# Recognition of CheD by a nanobody

The target was the probable chemoreceptor glutamine deamidase CheD, from bacteria: MSDLILGIGEYGVSKTPGSMVKTYALGSCVAVTMYEPNLKIAGMVHVALPESKLNTAKGEQCPGYFADLGVPLLFKEMVRLGCHARGRGLVVKMLGGAAVMAGNDTFNIGKRNILAVKKILWKLGMGPVAEDVGANYSRTVSLHVDTGLVNVSCPGRGQWQI

The starting nanobody, numbered sequentially along its chain, was: DVQLVESGGGLVQAGGSLRLSCAASGFTFSDYATYWGRQAPGKGREWVSGILGDGSSTAYASSVKGRFTISRDNAKNTLYLQMNNLKPEDTALYYCARDDFDVETLEFYDYWGQGTQVTVSS

A model of the two together, with the target as the first chain:
């Protein structure tokens, strides 16, 4: 089994040729992908909530759960594997943050996650080159290790790439 | 040593324009995202605008969007803020800053200059 499957609050990096890094059924959660095209290093984090300060015990147990902890930890792992320490050359994309309940999300968690991820990326000196965020549908996301292409699928909407 | 030196502030009437400059030295300027912040009298610091190291993306606080333009010239190690249609509420000490992130400790800290005063009269 060569693919890396990430659940809520998980992050990871793969260099395995021919494999993918995947996460399923993003609702209000946000996936951040980082790809280094010369070394073919692919990473992803599945963020569920914007800030760890509201639940420090959860942040210690599962730092990838929060944008402010998970995104820097993913970046640290990318650097450990040979990426530039200032993120130069990394291709960053973000996906998810939907309001998948009918009408408005009661706490706007999807929108808050989108904003928190953008904020932390900017503090790291990065910005997404592509986004598929918001709206009202779920997203299953696959990042191809060989190419850095991100496939998105949603029941009833088909598949597309970013 | 890391240095960020702001210039171009001054007194301007409402509706006027100013261009701020920030000269950077002591680090590889193009490797860092940089931003402008401001501090009005009796208020806390406000993030105003940021730009990525290669200039590929910019962001603005809602209070200045459409009026201010951030840019950089990596060959001259200089960050700019073009401020148009200035308002009295834009009166502040404006500073440029570089976020620093220690990837080993996961700590954020910043370097920032002394600032340049912008005063907008009605």
């Amino acid at each position: 089994m060569s693919d890396l499957i990430l659940g809520i609050g998980e992050y990871g990096v793969s260099k395995t040729p021919g494999s993918m890094v995947k996460t399923y059924a993003l609702g209000s959660c946000v996936a951040v992908t980082m790809y280094e095209p010369n070394l073919k290093i692919a990473g992803m984090v599945h963020v569920a909530l914007p800030e760890s300060k509201l639940n420090t015990a959860k942040g210690e147990q599962c730092p990838g759960y929060f944008a402010d902890l998970g995104v820097p930890l993913l970046f640290k792992e990318m650097v450990r594997l040979g990426c530039h320490a200032r993120g130069r050359g990394l291709v960053v994309k973000m996906l998810g943050g939907a309001a998948v309940m009918a009408g408005n999300d009661t706490f706007n968690i999807g929108k808050r996650n989108i904003l928190a991820v953008k904020k932390i990326l900017w503090k790291l000196g990065m910005g997404p080159v592509a986004e598929d965020v918001g709206a009202n549908y779920s997203r299953t996301v696959s990042l191809h290790v060989d190419t850095g292409l991100v496939n998105v699928s949603c029941p009833g909407r088909g598949q597309w790439q970013i | 040593d890391v240095q960020l030196v702001e210039s171009g502030g001054g007194l301007v009437q409402a509706g006027g324009s100013l261009r701020l400059s920030c000269a950077a030295s002591g680090f590889t300027f193009s490797d860092y995202a940089t931003y402008w912040g401001r501090q009005a009298p009796g208020k806390g610091r406000e993030w105003v605008s940021g730009i990525l190291g290669d200039g590929s993306s910019t962001a603005y606080a809602s209070s200045v969007k459409g009026r201010f333009t951030i840019s950089r010239d990596n060959a001259k190690n200089t960050l700019y803020l073009q401020m148009n249609n200035l308002k009295p509420e834009d009166t502040a000490l404006y500073y440029c800053a570089r976020d620093d992130f220690d990837v080993e400790t996961l700590e954020f800290y910043d370097y920032w200059g002394q600032g340049t005063q912008v005063t907008v009269s009605s």

Every structure and effect described here was computed with a structure prediction model, not measured.

## CDR2 and CDR1 near target Trp122

Trial 1 made the substitution G50V in CDR2, where glycine only grazed target Trp122. Predicted binding was improved, and the variant became the reference, the design on which further trials were built and judged. Val50 packed against Trp122, although binder Asp31 lost its packing on target Arg86. The small hydrophobic side chain probably filled space beside the indole ring.

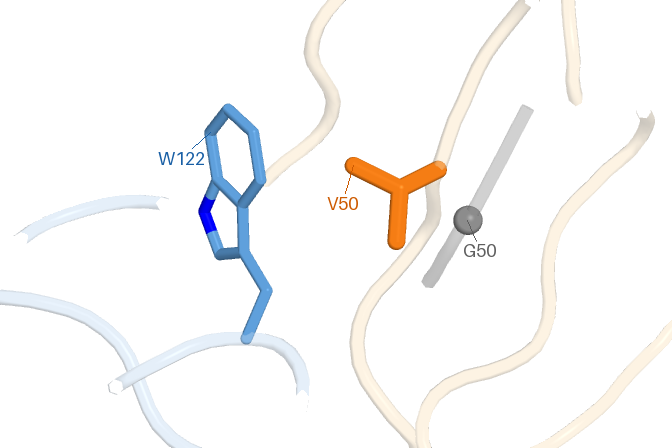
G50V beside target Trp122, with the old residue gray, the new one orange and the target's residues blue. Throughout, dashed lines are the polar contacts of just the one model drawn; the text counts only contacts that most of the models share.

Trial 2 introduced A33L in CDR1, replacing an alanine in faint contact with target Trp122 and Gly125. The variant was a far poorer predicted binder and was dropped. It could not be placed on CheD with confidence, perhaps because leucine needed more room than the site offered.

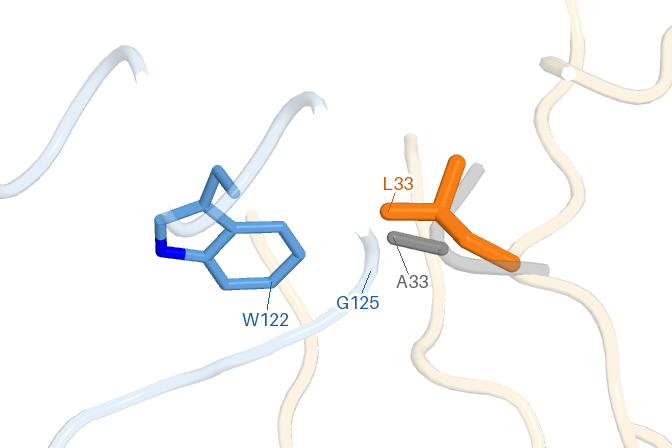
A33L with target Trp122 and Gly125.

## CDR3 along the helix bearing target Lys76

Trial 3 combined S30E in CDR1 with L106Y in CDR3. Ser30 had no stable target contact, while Leu106 lay against target Pro72, Leu73 and Lys76. The predicted effect was strongly negative, and the reference stood. No reliable complex emerged. Tyrosine may have crowded the helix, but its effect could not be separated from that of the added charge.

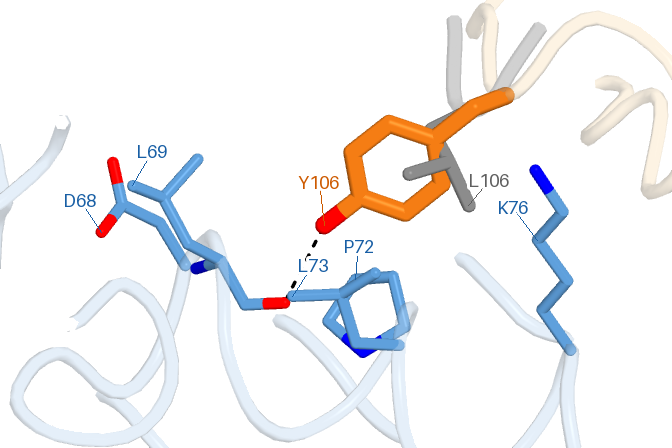
L106Y with target Asp68, Leu69, Pro72, Leu73 and Lys76.

Trial 4 paired D102N with V103P. Asp102 had no regular partner on CheD, whereas Val103 touched target Lys76 and Val79. The pair was expected to hurt greatly and was not kept. The binding orientation became uncertain. Proline's restricted backbone, or the loss of the neighbouring charge, may have changed the shape of CDR3.

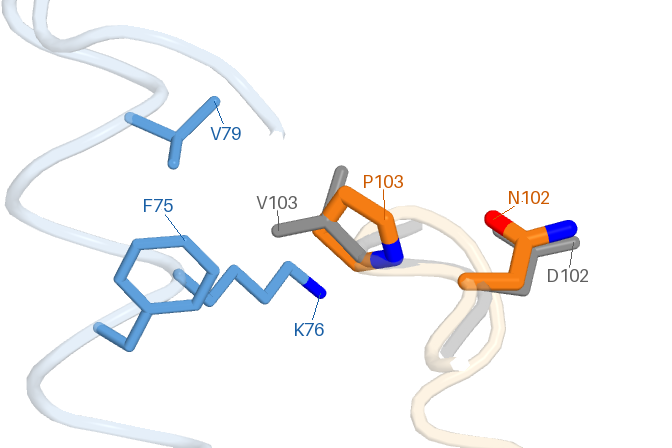
V103P and D102N with target Phe75, Lys76 and Val79.

Trial 5 made G53A, at a CDR2 position without lasting target contact, and L106G, at the leucine resting on target Pro72, Leu73 and Lys76. Predicted binding was reduced, so neither was retained. Ala53 gained no contact, Gly106 only brushed Lys76, and binder Val103 no longer packed on that lysine. Lost packing or a looser loop could have contributed, as could the new methyl group at position 53.

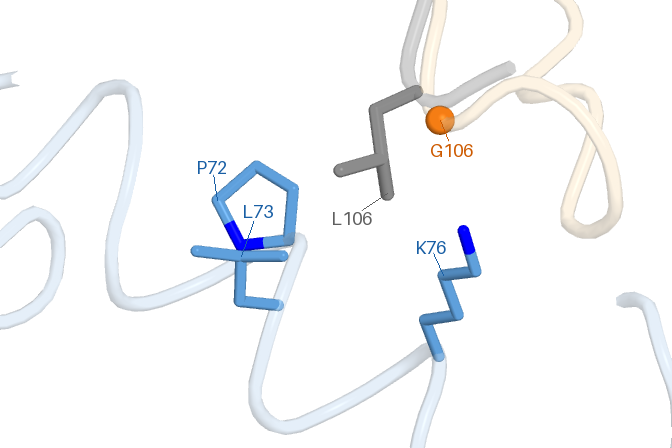
L106G with target Pro72, Leu73 and Lys76.

## Contacts with target Met126, Lys76 and Arg86

Trial 6 tested L52V in CDR2, where leucine packed against target Met126. By the model, the variant was much less likely to bind, and Leu52 stayed. Val52 still met Met126, and binder Phe101 gained a backbone hydrogen bond to target Arg86, so the contacts did not explain the loss. Leucine's longer shape, branching farther from the backbone, may have fitted better.

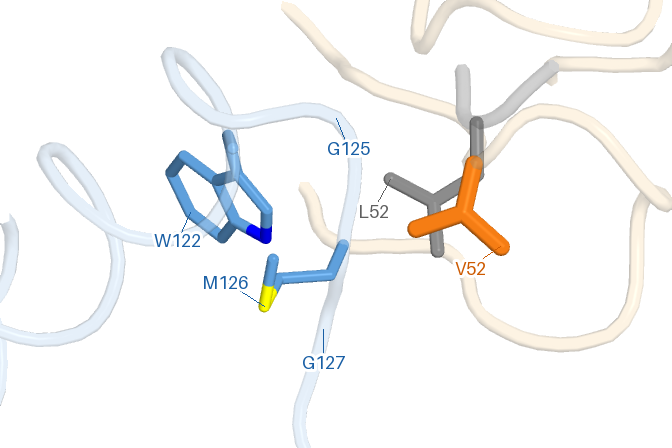
L52V with target Trp122, Gly125, Met126 and Gly127.

Trial 7 made E104I at a CDR3 residue whose backbone was hydrogen bonded to target Lys76. The predicted effect was negative, and the substitution was discarded. Ile104 kept the bond. A bulky side chain branching next to the backbone may have suited this part of the loop less well.

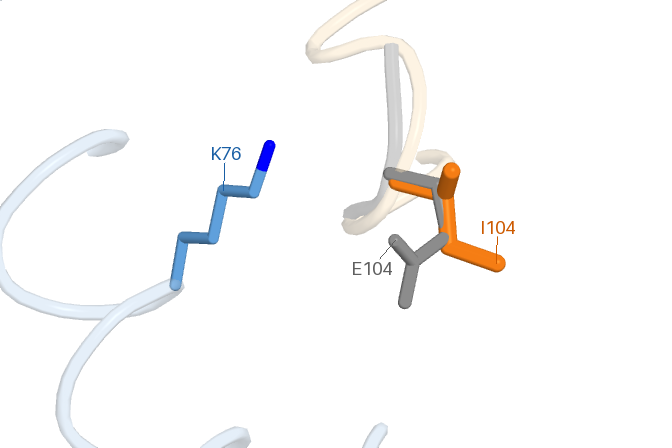
E104I with target Lys76.

Trial 8 introduced D100T. Asp100 had formed a salt bridge with target Arg86 in the starting design but only just reached it in the reference. Predicted binding was sharply reduced, and the aspartate remained. Thr100 had no persistent target contact, and binder Val103 lost its packing on target Lys76. The carboxylate may have mattered through attraction to the arginine or by supporting the conformation of CDR3.

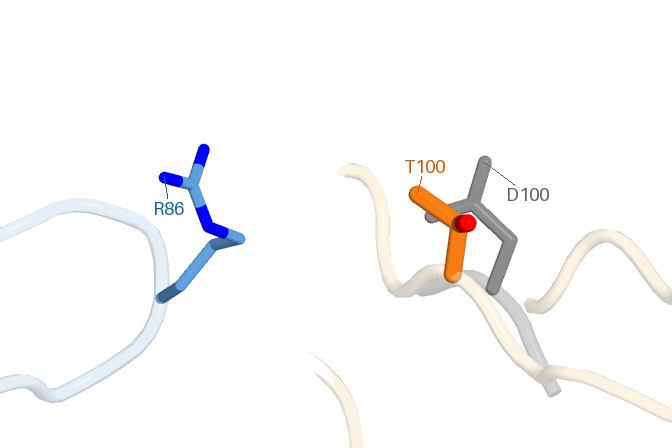
D100T with target Arg86.

## CDR2 and the target segment from Trp122 to Pro128

Trial 9 made S57Q in CDR2, at a serine with no consistent target contact in the reference. The variant was a better predicted binder and became the new reference. Gln57 packed against target Gly127 and hydrogen bonded to the backbone of target Pro128. Its greater length probably brought a polar group within reach of the loop's main chain.

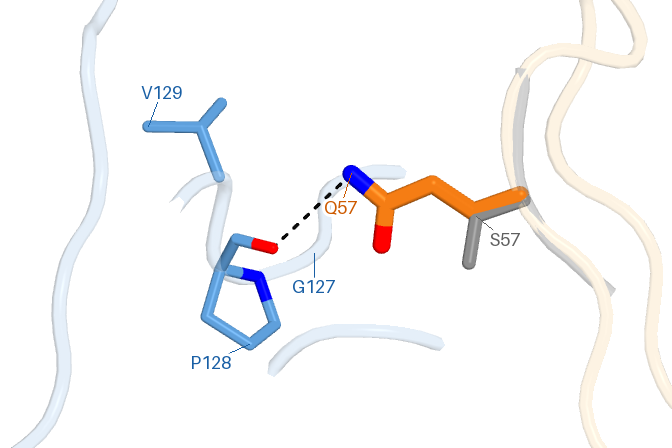
S57Q with target Gly127, Pro128 and Val129.

Trial 10 combined L52I and L106R, replacing one leucine that touched target Met126 and another that touched target Pro72, Leu73 and Lys76. Together they were expected to hurt severely, and both leucines were kept. The model found no dependable arrangement of the complex. Isoleucine shares valine's branching near the backbone, and arginine would have brought positive charge close to Lys76, so either could have been responsible.

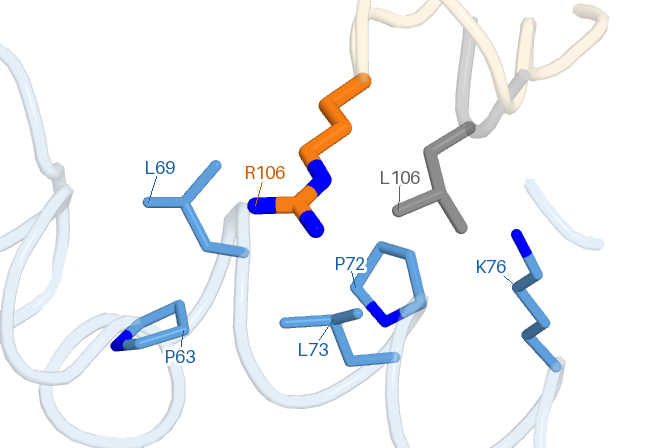
L106R, with the variant laid onto the earlier design's pose, near target Pro63, Leu69, Pro72, Leu73 and Lys76.

Trial 11 tested D99N in CDR3, where aspartate rested against target Lys123. Predicted binding was essentially unchanged, and the reference kept Asp99. Asn99 packed against the same lysine, suggesting that a neutral residue of similar shape could serve here.

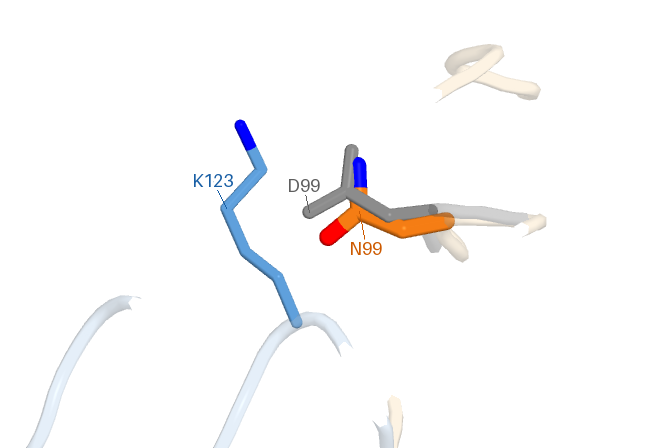
D99N with target Lys123.

Trial 12 paired V50F with Q57K. Val50 had packed on target Trp122, and Gln57 had engaged target Gly127 and the Pro128 backbone. The result was a much poorer predicted binder, which was set aside. Its placement was too uncertain for contacts to be assigned. Phenylalanine may have overfilled the space beside Trp122, or lysine may have failed to replace the glutamine amide.

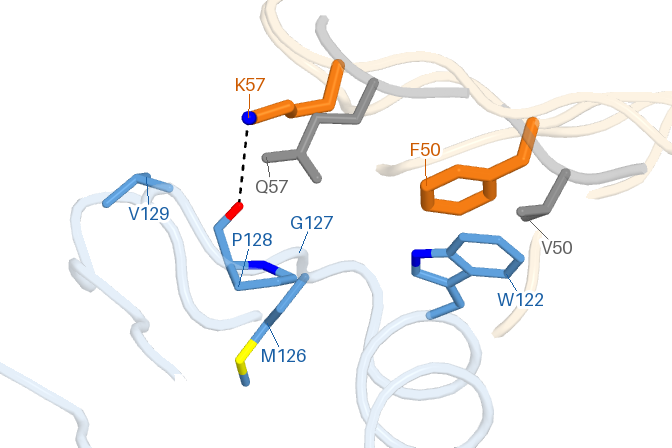
Q57K and V50F with target Trp122, Met126, Gly127, Pro128 and Val129.

## CDR3 across the target helices

Trial 13 made V103W, at the valine lying against target Phe75, Lys76 and Val79. The predicted effect was large and negative, leaving the reference in place. Trp103 touched Phe75 and Lys76 and made a backbone hydrogen bond to the lysine, but missed Val79. Binder Phe108 gained contact with target Ile120. However, binder Phe101 lost target Phe75, binder Leu106 lost target Pro72, and binder Glu104 lost its bond to Lys76. The large ring apparently displaced its neighbours in the loop.

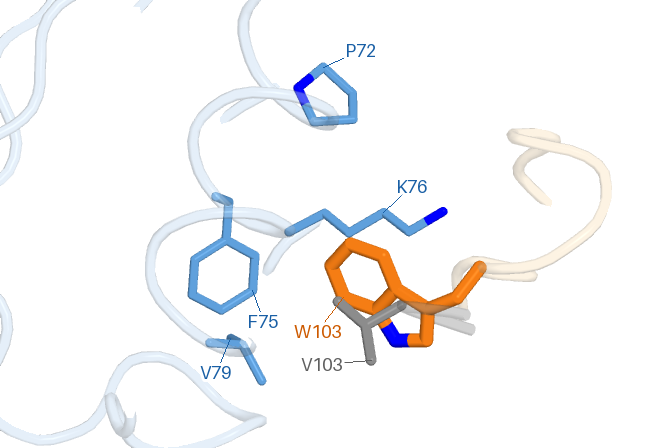
V103W with target Pro72, Phe75, Lys76 and Val79.

Trial 14 introduced F108L, where phenylalanine spanned target Pro72, Lys123 and Leu124. The model rated this variant far less likely to bind, and Phe108 was retained. Leu108 reached only Lys123. The broad aromatic ring was probably needed to bridge the two helices.

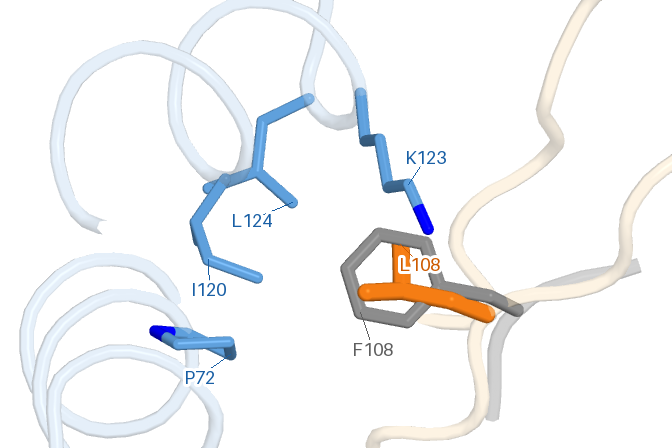
F108L with target Pro72, Ile120, Lys123 and Leu124.

Trial 15 combined E104G and L106A. Glu104 had bonded to target Lys76 through its backbone, and Leu106 had covered target Pro72, Leu73 and Lys76. The pair was expected to help, and both substitutions entered the reference. Gly104 preserved the hydrogen bond, while Ala106 only skimmed Leu73 and Lys76, so added contact did not explain the gain. Smaller residues may have let the loop settle with less strain, although neither substitution was tested alone.

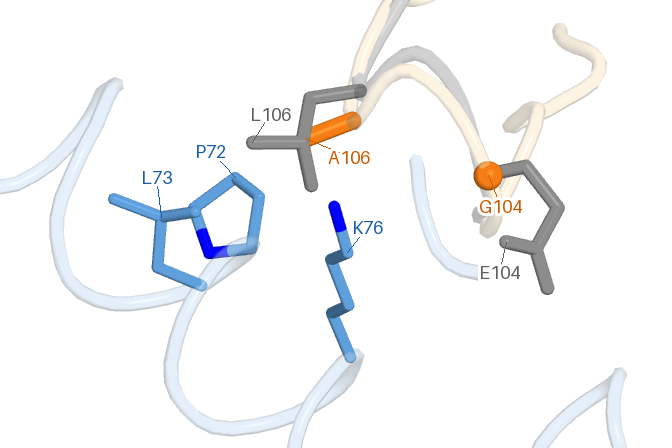
L106A and E104G with target Pro72, Leu73 and Lys76.

## The base of CDR2

Trial 16 made I51V at a residue with no sustained target contact. The predicted effect was about neutral, and Ile51 stayed. Val51 likewise did not engage CheD, which probably explained the tolerance. Binder Trp47, in the framework, gained a contact with target Lys119 without evident benefit.

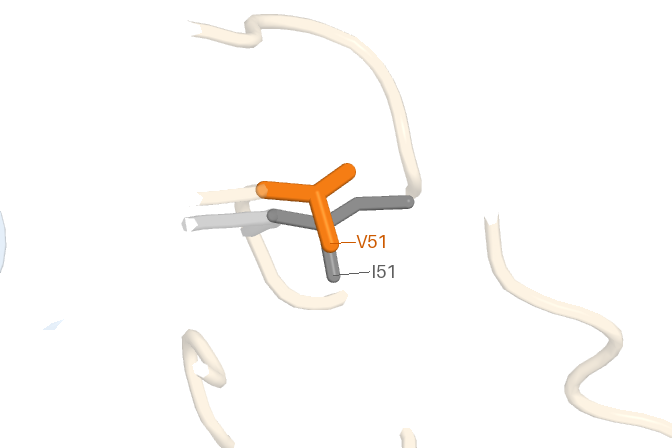
I51V, with no target residue close enough to be drawn.

## The interface as a whole

The best design overall carried G50V, S57Q, E104G and L106A: DVQLVESGGGLVQAGGSLRLSCAASGFTFSDYATYWGRQAPGKGREWVSVILGDGSQTAYASSVKGRFTISRDNAKNTLYLQMNNLKPEDTALYYCARDDFDVGTAEFYDYWGQGTQVTVSS

It was a far better predicted binder than the starting nanobody, and its interface was modelled with confidence.

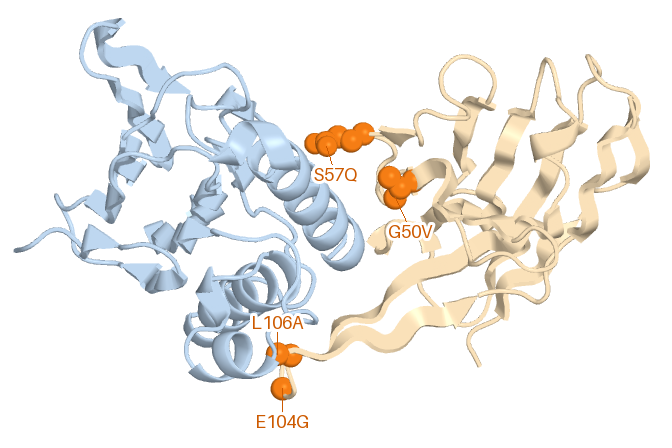
The final complex, with CheD pale blue, the nanobody pale orange and the side chains that differ from the start as orange spheres.

Along the target segment from Trp122 to Pro128, the predictions favored closely fitted hydrophobic residues with a polar one at the edge. Binder Trp47, Val50 and Ala59 gathered on target Trp122, with valine preferred to glycine at position 50. Target Met126 was better served by leucine than by valine at binder position 52, and glutamine at position 57 reached the target backbone.

Across the helices, the favored design had aromatic rings at binder positions 101 and 108, both touching target Pro72 and Leu124, although Phe101 was never varied. A compact valine suited position 103. Glycine at 104, bonded through its backbone to target Lys76, was favored together with alanine at 106. Acidic binder residues faced the target's basic ones, with salt bridges from Asp31 to Arg86 and Arg88 and from Asp99 to Lys123. The charge at 99 appeared dispensable, whereas aspartate at 100 was strongly preferred to threonine despite little direct contact.

The predictions argued against leucine at binder positions 33 and 108, tryptophan at 103 and isoleucine at 104. They also disfavored variants with phenylalanine at 50, isoleucine at 52, lysine at 57, proline at 103, or tyrosine, arginine or glycine at 106, though each of these was seen only alongside another substitution.